A leucine on an exposed strand lay at the heart of the site, offering a binder both a backbone to hydrogen-bond with and a nonpolar side chain to rest against. It belonged to the target, a DUF3768 domain-containing protein from uncultured Tateyamaria sp., and the binder was a nanobody. All structures and binding effects described here were predicted by computation, and none was measured experimentally.

Target sequence: MPDKATQIIQDANDRFRRGEPGILGQIVLTLGIAGTLEETGGAPLDVIAIVQAFDTFTEDDGPYGTHEFGSFQFAGEACFWKIDLYDNRLECGSPEATDLSKTTRVLTIMLASEY

Starting nanobody: QVQLVESGGGLVQAGGSLRLSCAVSGRTSNILTLGWFRQAPGKEREFVAGINTSDGSTYVADSAKGRFTISRDNAKNSVYLQMDSLKPEDTALYYCAASLYLILGDYISKRFVNYWGQGTQVTVSS

The two are predicted to dock like this:
Amino acid sequence: MPDKATQIIQDANDRFRRGEPGILGQIVLTLGIAGTLEETGGAPLDVIAIVQAFDTFTEDDGPYGTHEFGSFQFAGEACFWKIDLYDNRLECGSPEATDLSKTTRVLTIMLASEY
Amino acid sequence: QVQLVESGGGLVQAGGSLRLSCAVSGRTSNILTLGWFRQAPGKEREFVAGINTSDGSTYVADSAKGRFTISRDNAKNSVYLQMDSLKPEDTALYYCAASLYLILGDYISKRFVNYWGQGTQVTVSS
């Protein structure tokens, strides 16, 4: 079983990725993703829905088991998503990753070629 | 290779209005988000308003909702901040900001700002 700190972080990451309220953070899409959406006539929700439904975690997606990274396919393109945990000023890493009140998340969705 | 030049700041009485402009030049085709931040003396730079360049959607900080409106003129490569019902606490140096990221949600984090303008001063007297 993952330890308690890992489980707390994993649960918060999953809740944030799924769009649940109460987790501080934001979603950003890279230029490559924006370009793919324009070319296919899609909307940001199309790629976000795939990331929200993601459930195929492997050791290659993150060494600590916190559900902070994943790879997927979108519109024929290899893509990644990742969650970074910052302090609430978005200047440094979170001072306490298990404390939601001190942590702000950023979910970045990108082409694999942009990583 | 993107330059942002703000204008339109000045001294205004409380309850008044002011319109800030930001001329955007250089390699603008990759800019996905434009916005405004402000910095009051002794405080951190904070988000005010943002606009996505692809669909024109806008978002405004809670402190400015109902009072400030962000807009863009694609033909002039300009972004504007219409500030109404100004209060003394709106006194700050206002910065135009540009991002190469499409930012979803209700604010722009300064971590994702790639280009800043020089700022234009807004002073609201009581």
């Amino acid at each position: 079983m993952p330890d308690k700190a890992t489980q707390i972080i994993q649960d918060a990451n999953d809740r944030f990725r799924r769009g649940e309220p109460g987790i501080l953070g934001q979603i950003v899409l890279t230029l490559g993703i924006a370009g793919t959406l324009e070319e296919t006539g899609g909307a940001p929700l199309d790629v976000i829905a795939i990331v929200q439904a993601f459930d195929t975690f492997t050791e290659d997606d993150g060494p600590y088991g916190t559900h902070e990274f994943g790879s997927f396919q979108f519109a024929g393109e290899a893509c990644f998503w990742k969650i970074d945990l910052y302090d609430n000023r978005l200047e440094c890493g979170s001072p306490e990753a298990t404390d939601l009140s001190k942590t702000t998340r950023v979910l970045t969705i990108m082409l694999a070629s942009e990583y | 290779q993107v330059q942002l030049v703000e204008s339109g700041g000045g001294l205004v009485q409380a309850g008044g209005s002011l319109r800030l402009s930001c001329a955007v030049s250089g390699r603008t085709s990759n800019i996905l988000t434009l916005g405004w931040f402000r910095q009051a003396p002794g405080k951190e730079r904070e988000f005010v308003a943002g606009i996505n360049t692809s669909d024109g959607s806008t978002y405004v900080a809670d402190s400015a909702k109902g009072r400030f409106t962000i807009s863009r003129d694609n033909a002039k490569n300009s972004v504007y901040l219409q500030m109404d019902s100004l209060k003394p606490e709106d006194t700050a140096l206002y910065y135009c900001a540009a991002s190469l990221y499409l930012i979803l949600g209700d604010y722009i984090s300064k971590r994702f700002v790639n280009y800043w303008g020089q700022g234009t001063q807004v002073t609201v007297s009581s």

Residues are numbered sequentially along each chain, not by an antibody scheme. At the start, CDR3 ran alongside the target strand, with binder L102 bonded backbone to backbone with that leucine, L29, and binder L104 with target I27. Each round mutated the parent, meaning the best nanobody so far.

Round 1 made Y107E in CDR3, and predicted affinity was essentially unchanged. The tyrosine had leaned on target Q26 and hydrogen-bonded to it through its own backbone. Glutamate kept the bond but lost the packing, and binder R111 lost a bond to the backbone of target L90. The ring seemed to contribute little, and the parent was retained.

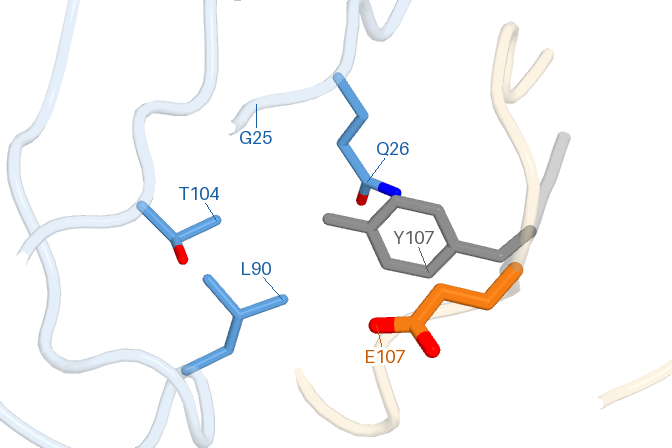
Y107E beside target G25, Q26, L90 and T104, with the old side chain gray, the new one orange and target residues blue. Dashes in these pictures mark polar contacts in a single prediction; some don't hold up in repeat predictions, and the text doesn't count them.

In round 2, the CDR3 mutation L100H gave higher predicted affinity and was carried forward. Leucine had only grazed target L31, and histidine did the same, so the contacts did not explain the gain.

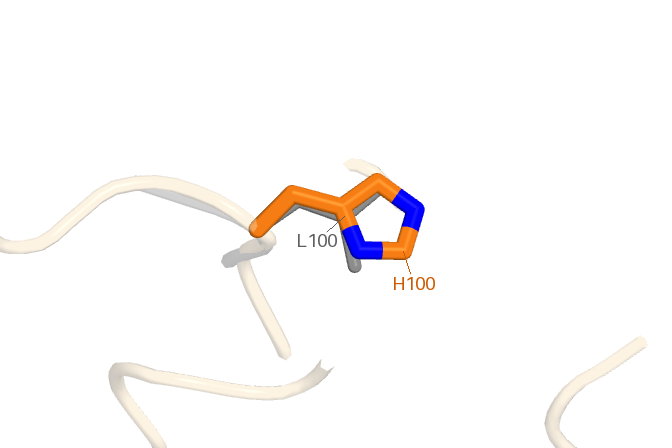
L100H, with no target residue near enough to be drawn.

L102M, in round 3, raised predicted affinity and joined the parent. Methionine preserved both the backbone pairing and the packing with target L29. Elsewhere, binder I103 came to rest on target V28, and binder R111 gained a bond to the backbone of target E91. A flexible, unbranched side chain may have let CDR3 settle better along the strand while keeping this contact nonpolar.

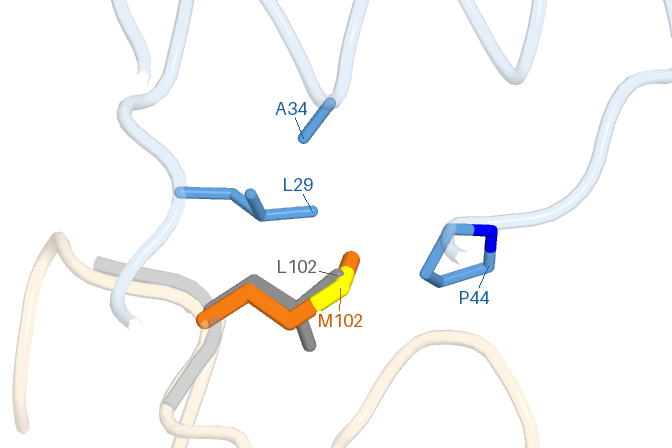
L102M with target L29, A34 and P44.

Round 4 tried H100F, and predicted affinity was lower, so histidine stayed. In the current parent, H100 packed against target L31, which phenylalanine hardly reached. The salt bridge from binder framework residue E44 to target R89 disappeared, as did the contact of binder I103 with target V28. Since histidine had now outdone both leucine and phenylalanine, hydrophobicity was apparently not what this position needed.

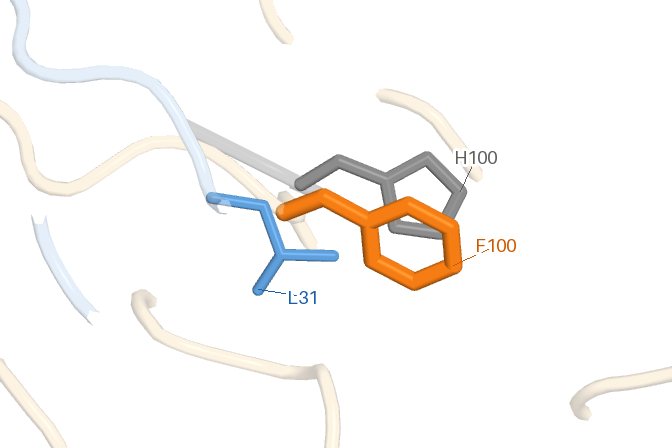
H100F next to target L31.

With L104R in round 5, predicted affinity was far lower, and the mutation was dropped. Besides pairing with the strand, the leucine had nestled among target I27, L29 and I48. The arginine variant could not be placed reliably on the target, leaving no new contacts to interpret. A likely cause was the cost of taking a charged group out of water and putting it among hydrocarbon side chains.

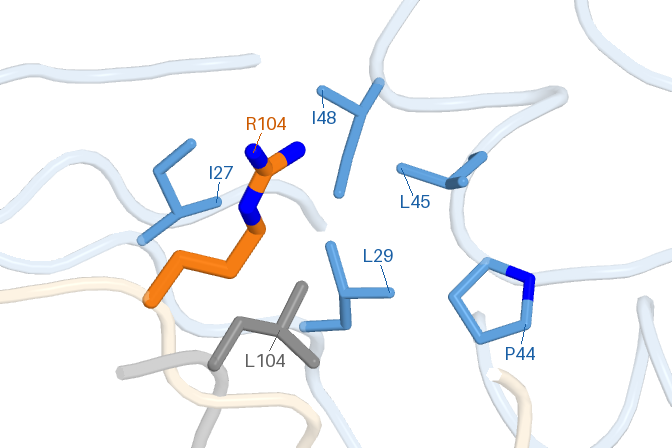
L104R with target I27, L29, P44, L45 and I48.

Round 6 introduced S54Y in CDR2, and its higher predicted affinity made it the new parent. Serine had made no lasting contact. Tyrosine reached target L37, E38 and P44 and hydrogen-bonded to the backbone of target L37 and G42. Binder M102 also gained packing on target A34 and P44, and binder R111 a bond to target Y86. The larger side chain probably helped by extending the interface across the helical part of the site.

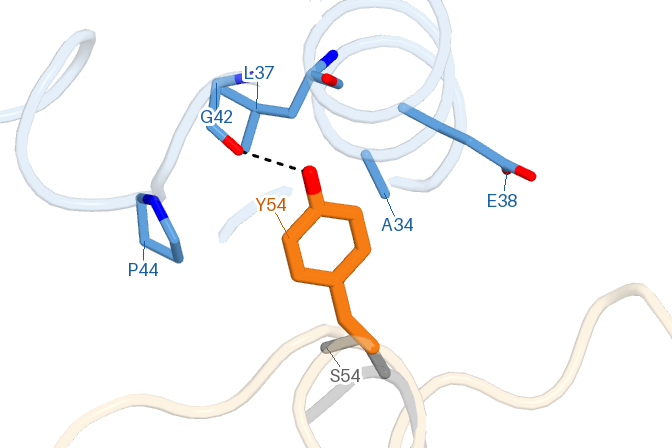
S54Y with target A34, L37, E38, G42 and P44.

The CDR3 mutation S109L lowered predicted affinity in round 7 and was not kept. Leucine packed against target Q26 and L90, which serine had merely brushed, but binder Y54 lost its bond to target L37 and its packing on L37 and E38. Added bulk may have shifted the nanobody, so that a local gain cost contacts in another loop.

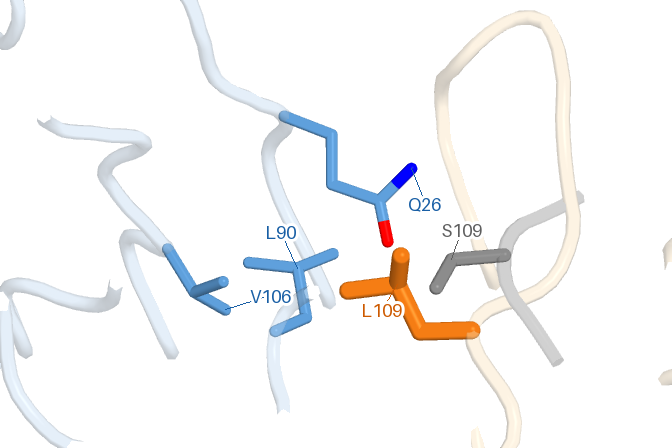
S109L with target Q26, L90 and V106.

Round 8 brought Y54L, which left predicted affinity about level, and the parent kept its tyrosine. Leucine lay against target A34, L37 and E38, without tyrosine's hydrogen bonds or its contact with target P44, while binder M102 lost touch with target A34. This suggested that covering the helix mattered more here than the hydrogen bonds did.

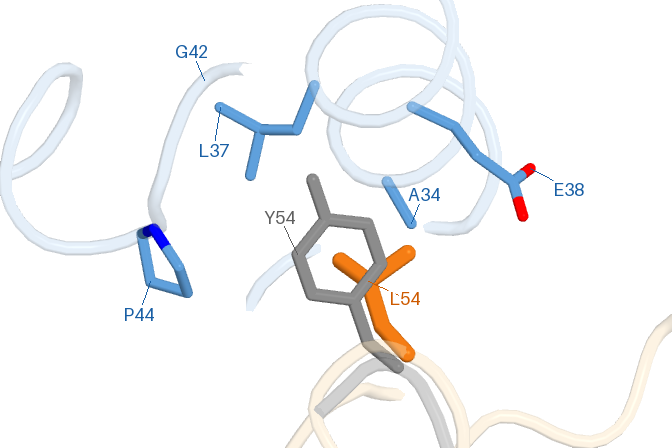
Y54L with target A34, L37, E38, G42 and P44.

For R111N in CDR3, tested in round 9, predicted affinity was lower, and arginine remained. Arginine had packed on target Y86 and L90 while hydrogen-bonding to Y86 and the L90 backbone. The shorter asparagine kept only the bond to L90. Binder K110 gained a salt bridge with target E91, but binder M102 and L104 lost contact with target P44 and I48, respectively. Arginine's combination of a long stem and a polar tip seemed to suit this surface.

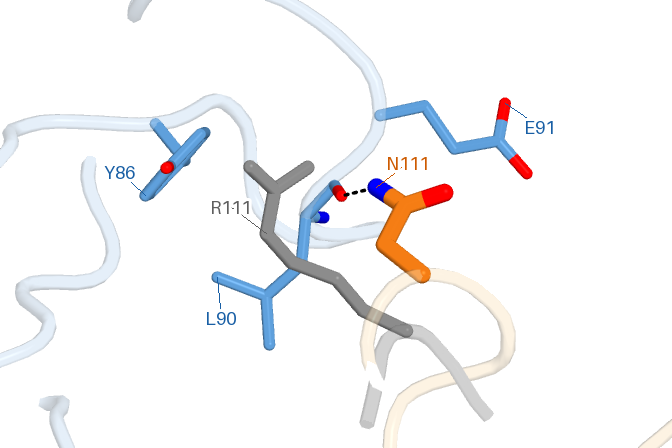
R111N with target Y86, L90 and E91.

Round 10 made F112I in CDR3, and predicted affinity fell sharply, leaving the parent as it was. Phenylalanine had covered target V28 and V106, whereas isoleucine found no stable contact. Binder Y54 also let go of target L37, and a salt bridge gained between binder K110 and target E91 did not compensate. Being nonpolar was evidently not enough, and the ring's reach and flat shape probably mattered.

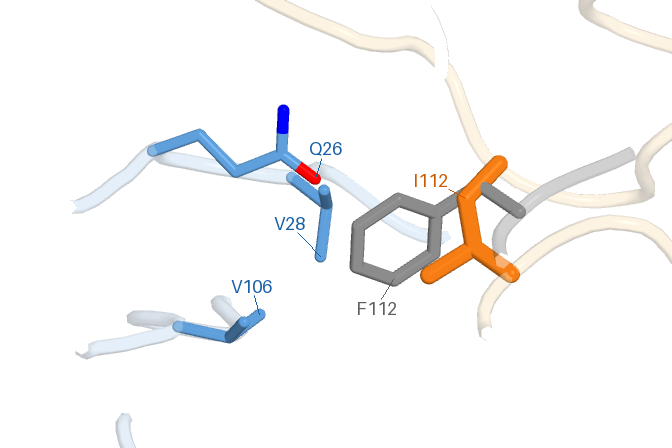
F112I with target Q26, V28 and V106.

R111W followed in round 11, with far lower predicted affinity, and was discarded. Tryptophan lay against target Y86, L90 and E91 but made neither of arginine's hydrogen bonds. Asparagine had offered a bond without packing, and tryptophan packing without bonds, so the position appeared to need both.

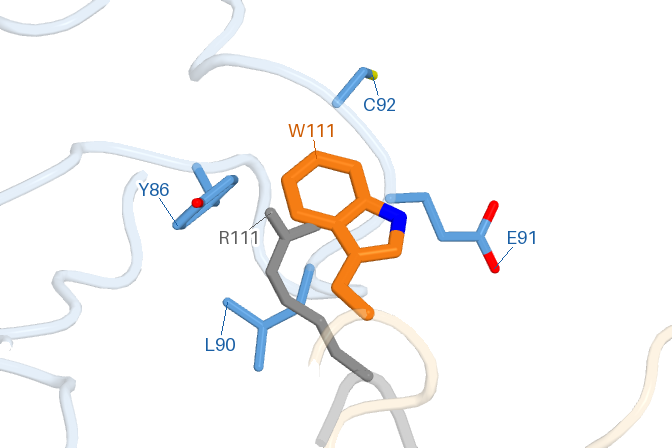
R111W with target Y86, L90, E91 and C92.

Round 12 combined N30T in CDR1 with Y101L and S109A in CDR3. Predicted affinity was higher, and all three entered the parent. Binder T30 still touched target L31, and binder L101 took over the tyrosine's packing on target V28 and T30. Alanine sat against target L90 more firmly than serine had, and binder Y107 joined it there, although binder Y54 lost its bond to target L37. Because the mutations arrived together, none could be credited alone.

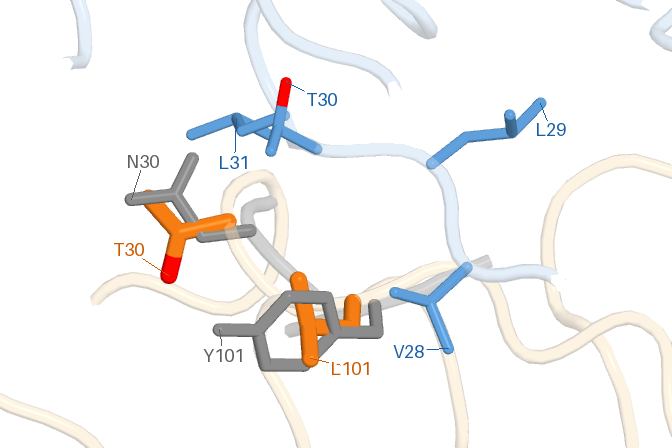
Y101L and N30T with target V28, L29, T30 and L31.

Predicted affinity hardly moved with L104M in round 13, so leucine stayed. Methionine held the backbone pairing with target I27 and the packing on target I27, L29 and P44, and also reached I48. Binder Y54 regained its bond to target L37, while binder I103 left target V28. Set beside the arginine result, this suggested a patch that tolerated a change of shape if the side chain remained nonpolar.

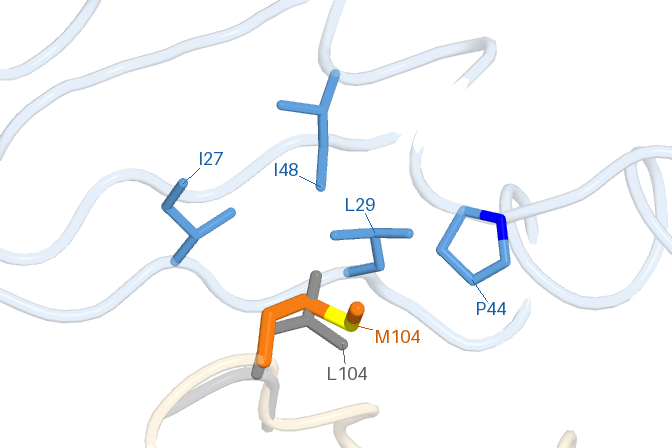
L104M with target I27, L29, P44 and I48.

In round 14, Y54I, H100T and L101A together gave much lower predicted affinity, and none was kept. Isoleucine lost the tyrosine's hold on target L37, E38 and G42. Threonine, like histidine, only skimmed target L31, and alanine barely reached the strand where leucine had covered target V28 and T30. Lost packing in two places was a plausible cause, though the individual effects could not be separated.

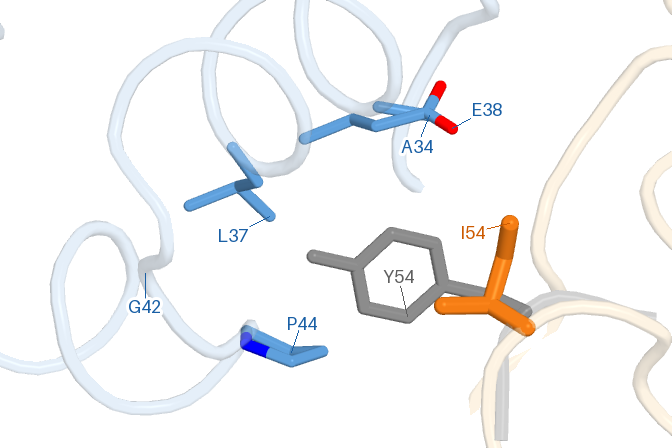
Y54I with target A34, L37, E38, G42 and P44.

Round 15 joined L32Q in CDR1 with G105Y and F112S in CDR3, and predicted affinity dropped far below that of the parent, which stood. No dependable binding position emerged. In the parent, L32 had rested on target L31 and A34, F112 on target V28 and V106, and G105 had lightly touched target Q26 and I27. Two nonpolar contact residues became polar, and tyrosine may have crowded the strand. Given round 10, losing F112 might alone have sufficed.

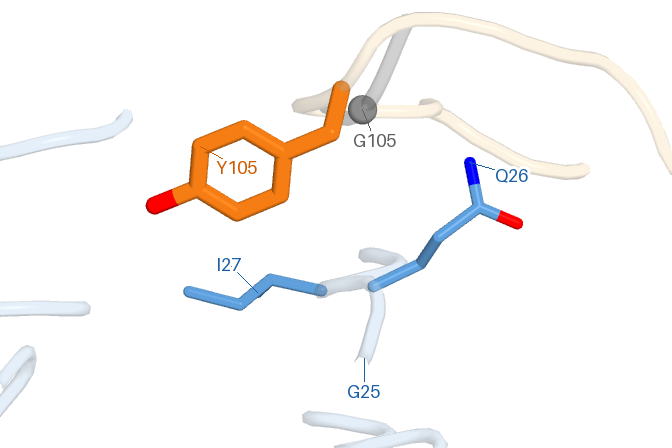
G105Y, with the variant laid onto the parent's pose, beside target G25, Q26 and I27.

Y107F, in round 16, made no appreciable difference to predicted affinity and was not adopted. Phenylalanine reproduced the backbone bond to target Q26 and the packing on target Q26 and L90. The hydroxyl looked dispensable, in keeping with the earlier tolerance of glutamate.

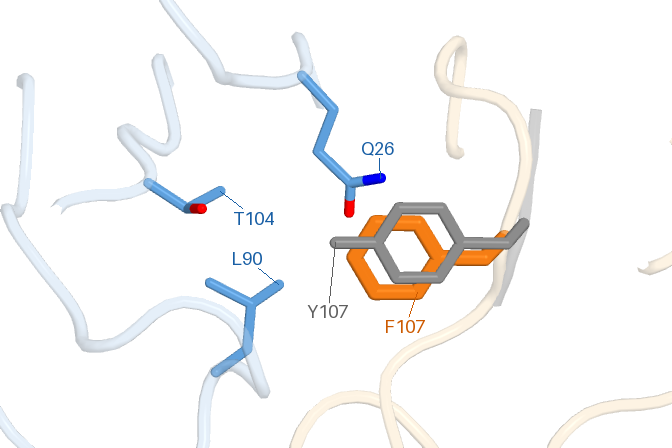
Y107F with target Q26, L90 and T104.

Round 17 tested M102K, and predicted affinity was far lower, so methionine remained. Lysine kept the backbone pairing and packing with target L29 but lost target A34, and binder Y54 lost its packing on target L37 and its bond to G42. Lysine is as unbranched and flexible as methionine, which pointed to its charge as the likely problem in these nonpolar surroundings.

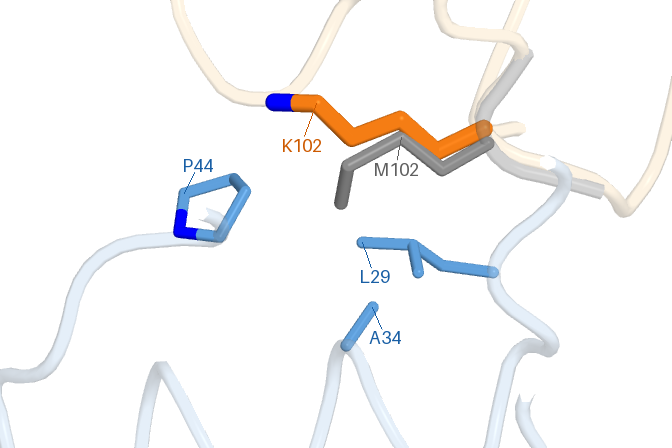
M102K with target L29, A34 and P44.

The best design overall was the parent from round 12. It carried N30T, S54Y, L100H, Y101L, L102M and S109A, had a confidently modelled interface, and showed far higher predicted affinity than the starting nanobody.

Final sequence: QVQLVESGGGLVQAGGSLRLSCAVSGRTSTILTLGWFRQAPGKEREFVAGINTYDGSTYVADSAKGRFTISRDNAKNSVYLQMDSLKPEDTALYYCAASHLMILGDYIAKRFVNYWGQGTQVTVSS

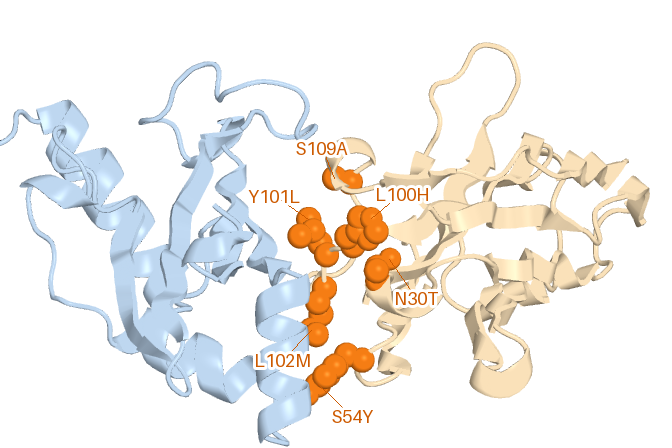
The whole final complex, with the target pale blue, the binder pale orange and side chains that differ from the start as orange spheres.

The predictions favored a binder whose CDR3 paired its backbone with target I27 and L29 and covered the surrounding surface with nonpolar side chains: methionine at 102, leucine or methionine at 104, and phenylalanine at 112 over target V28 and V106. On the flanks, they favored arginine at binder 111, both packing and hydrogen-bonding at target Y86 and L90, and tyrosine or leucine at binder 54 against target L37 and E38. Histidine was preferred at binder 100, for unclear reasons, and a small residue at 109, while 107 was permissive. They disfavored bulk at 109 and asparagine at 111, and the single changes most to be avoided were positive charge at 102 or 104, tryptophan at 111, and loss of the ring at 112.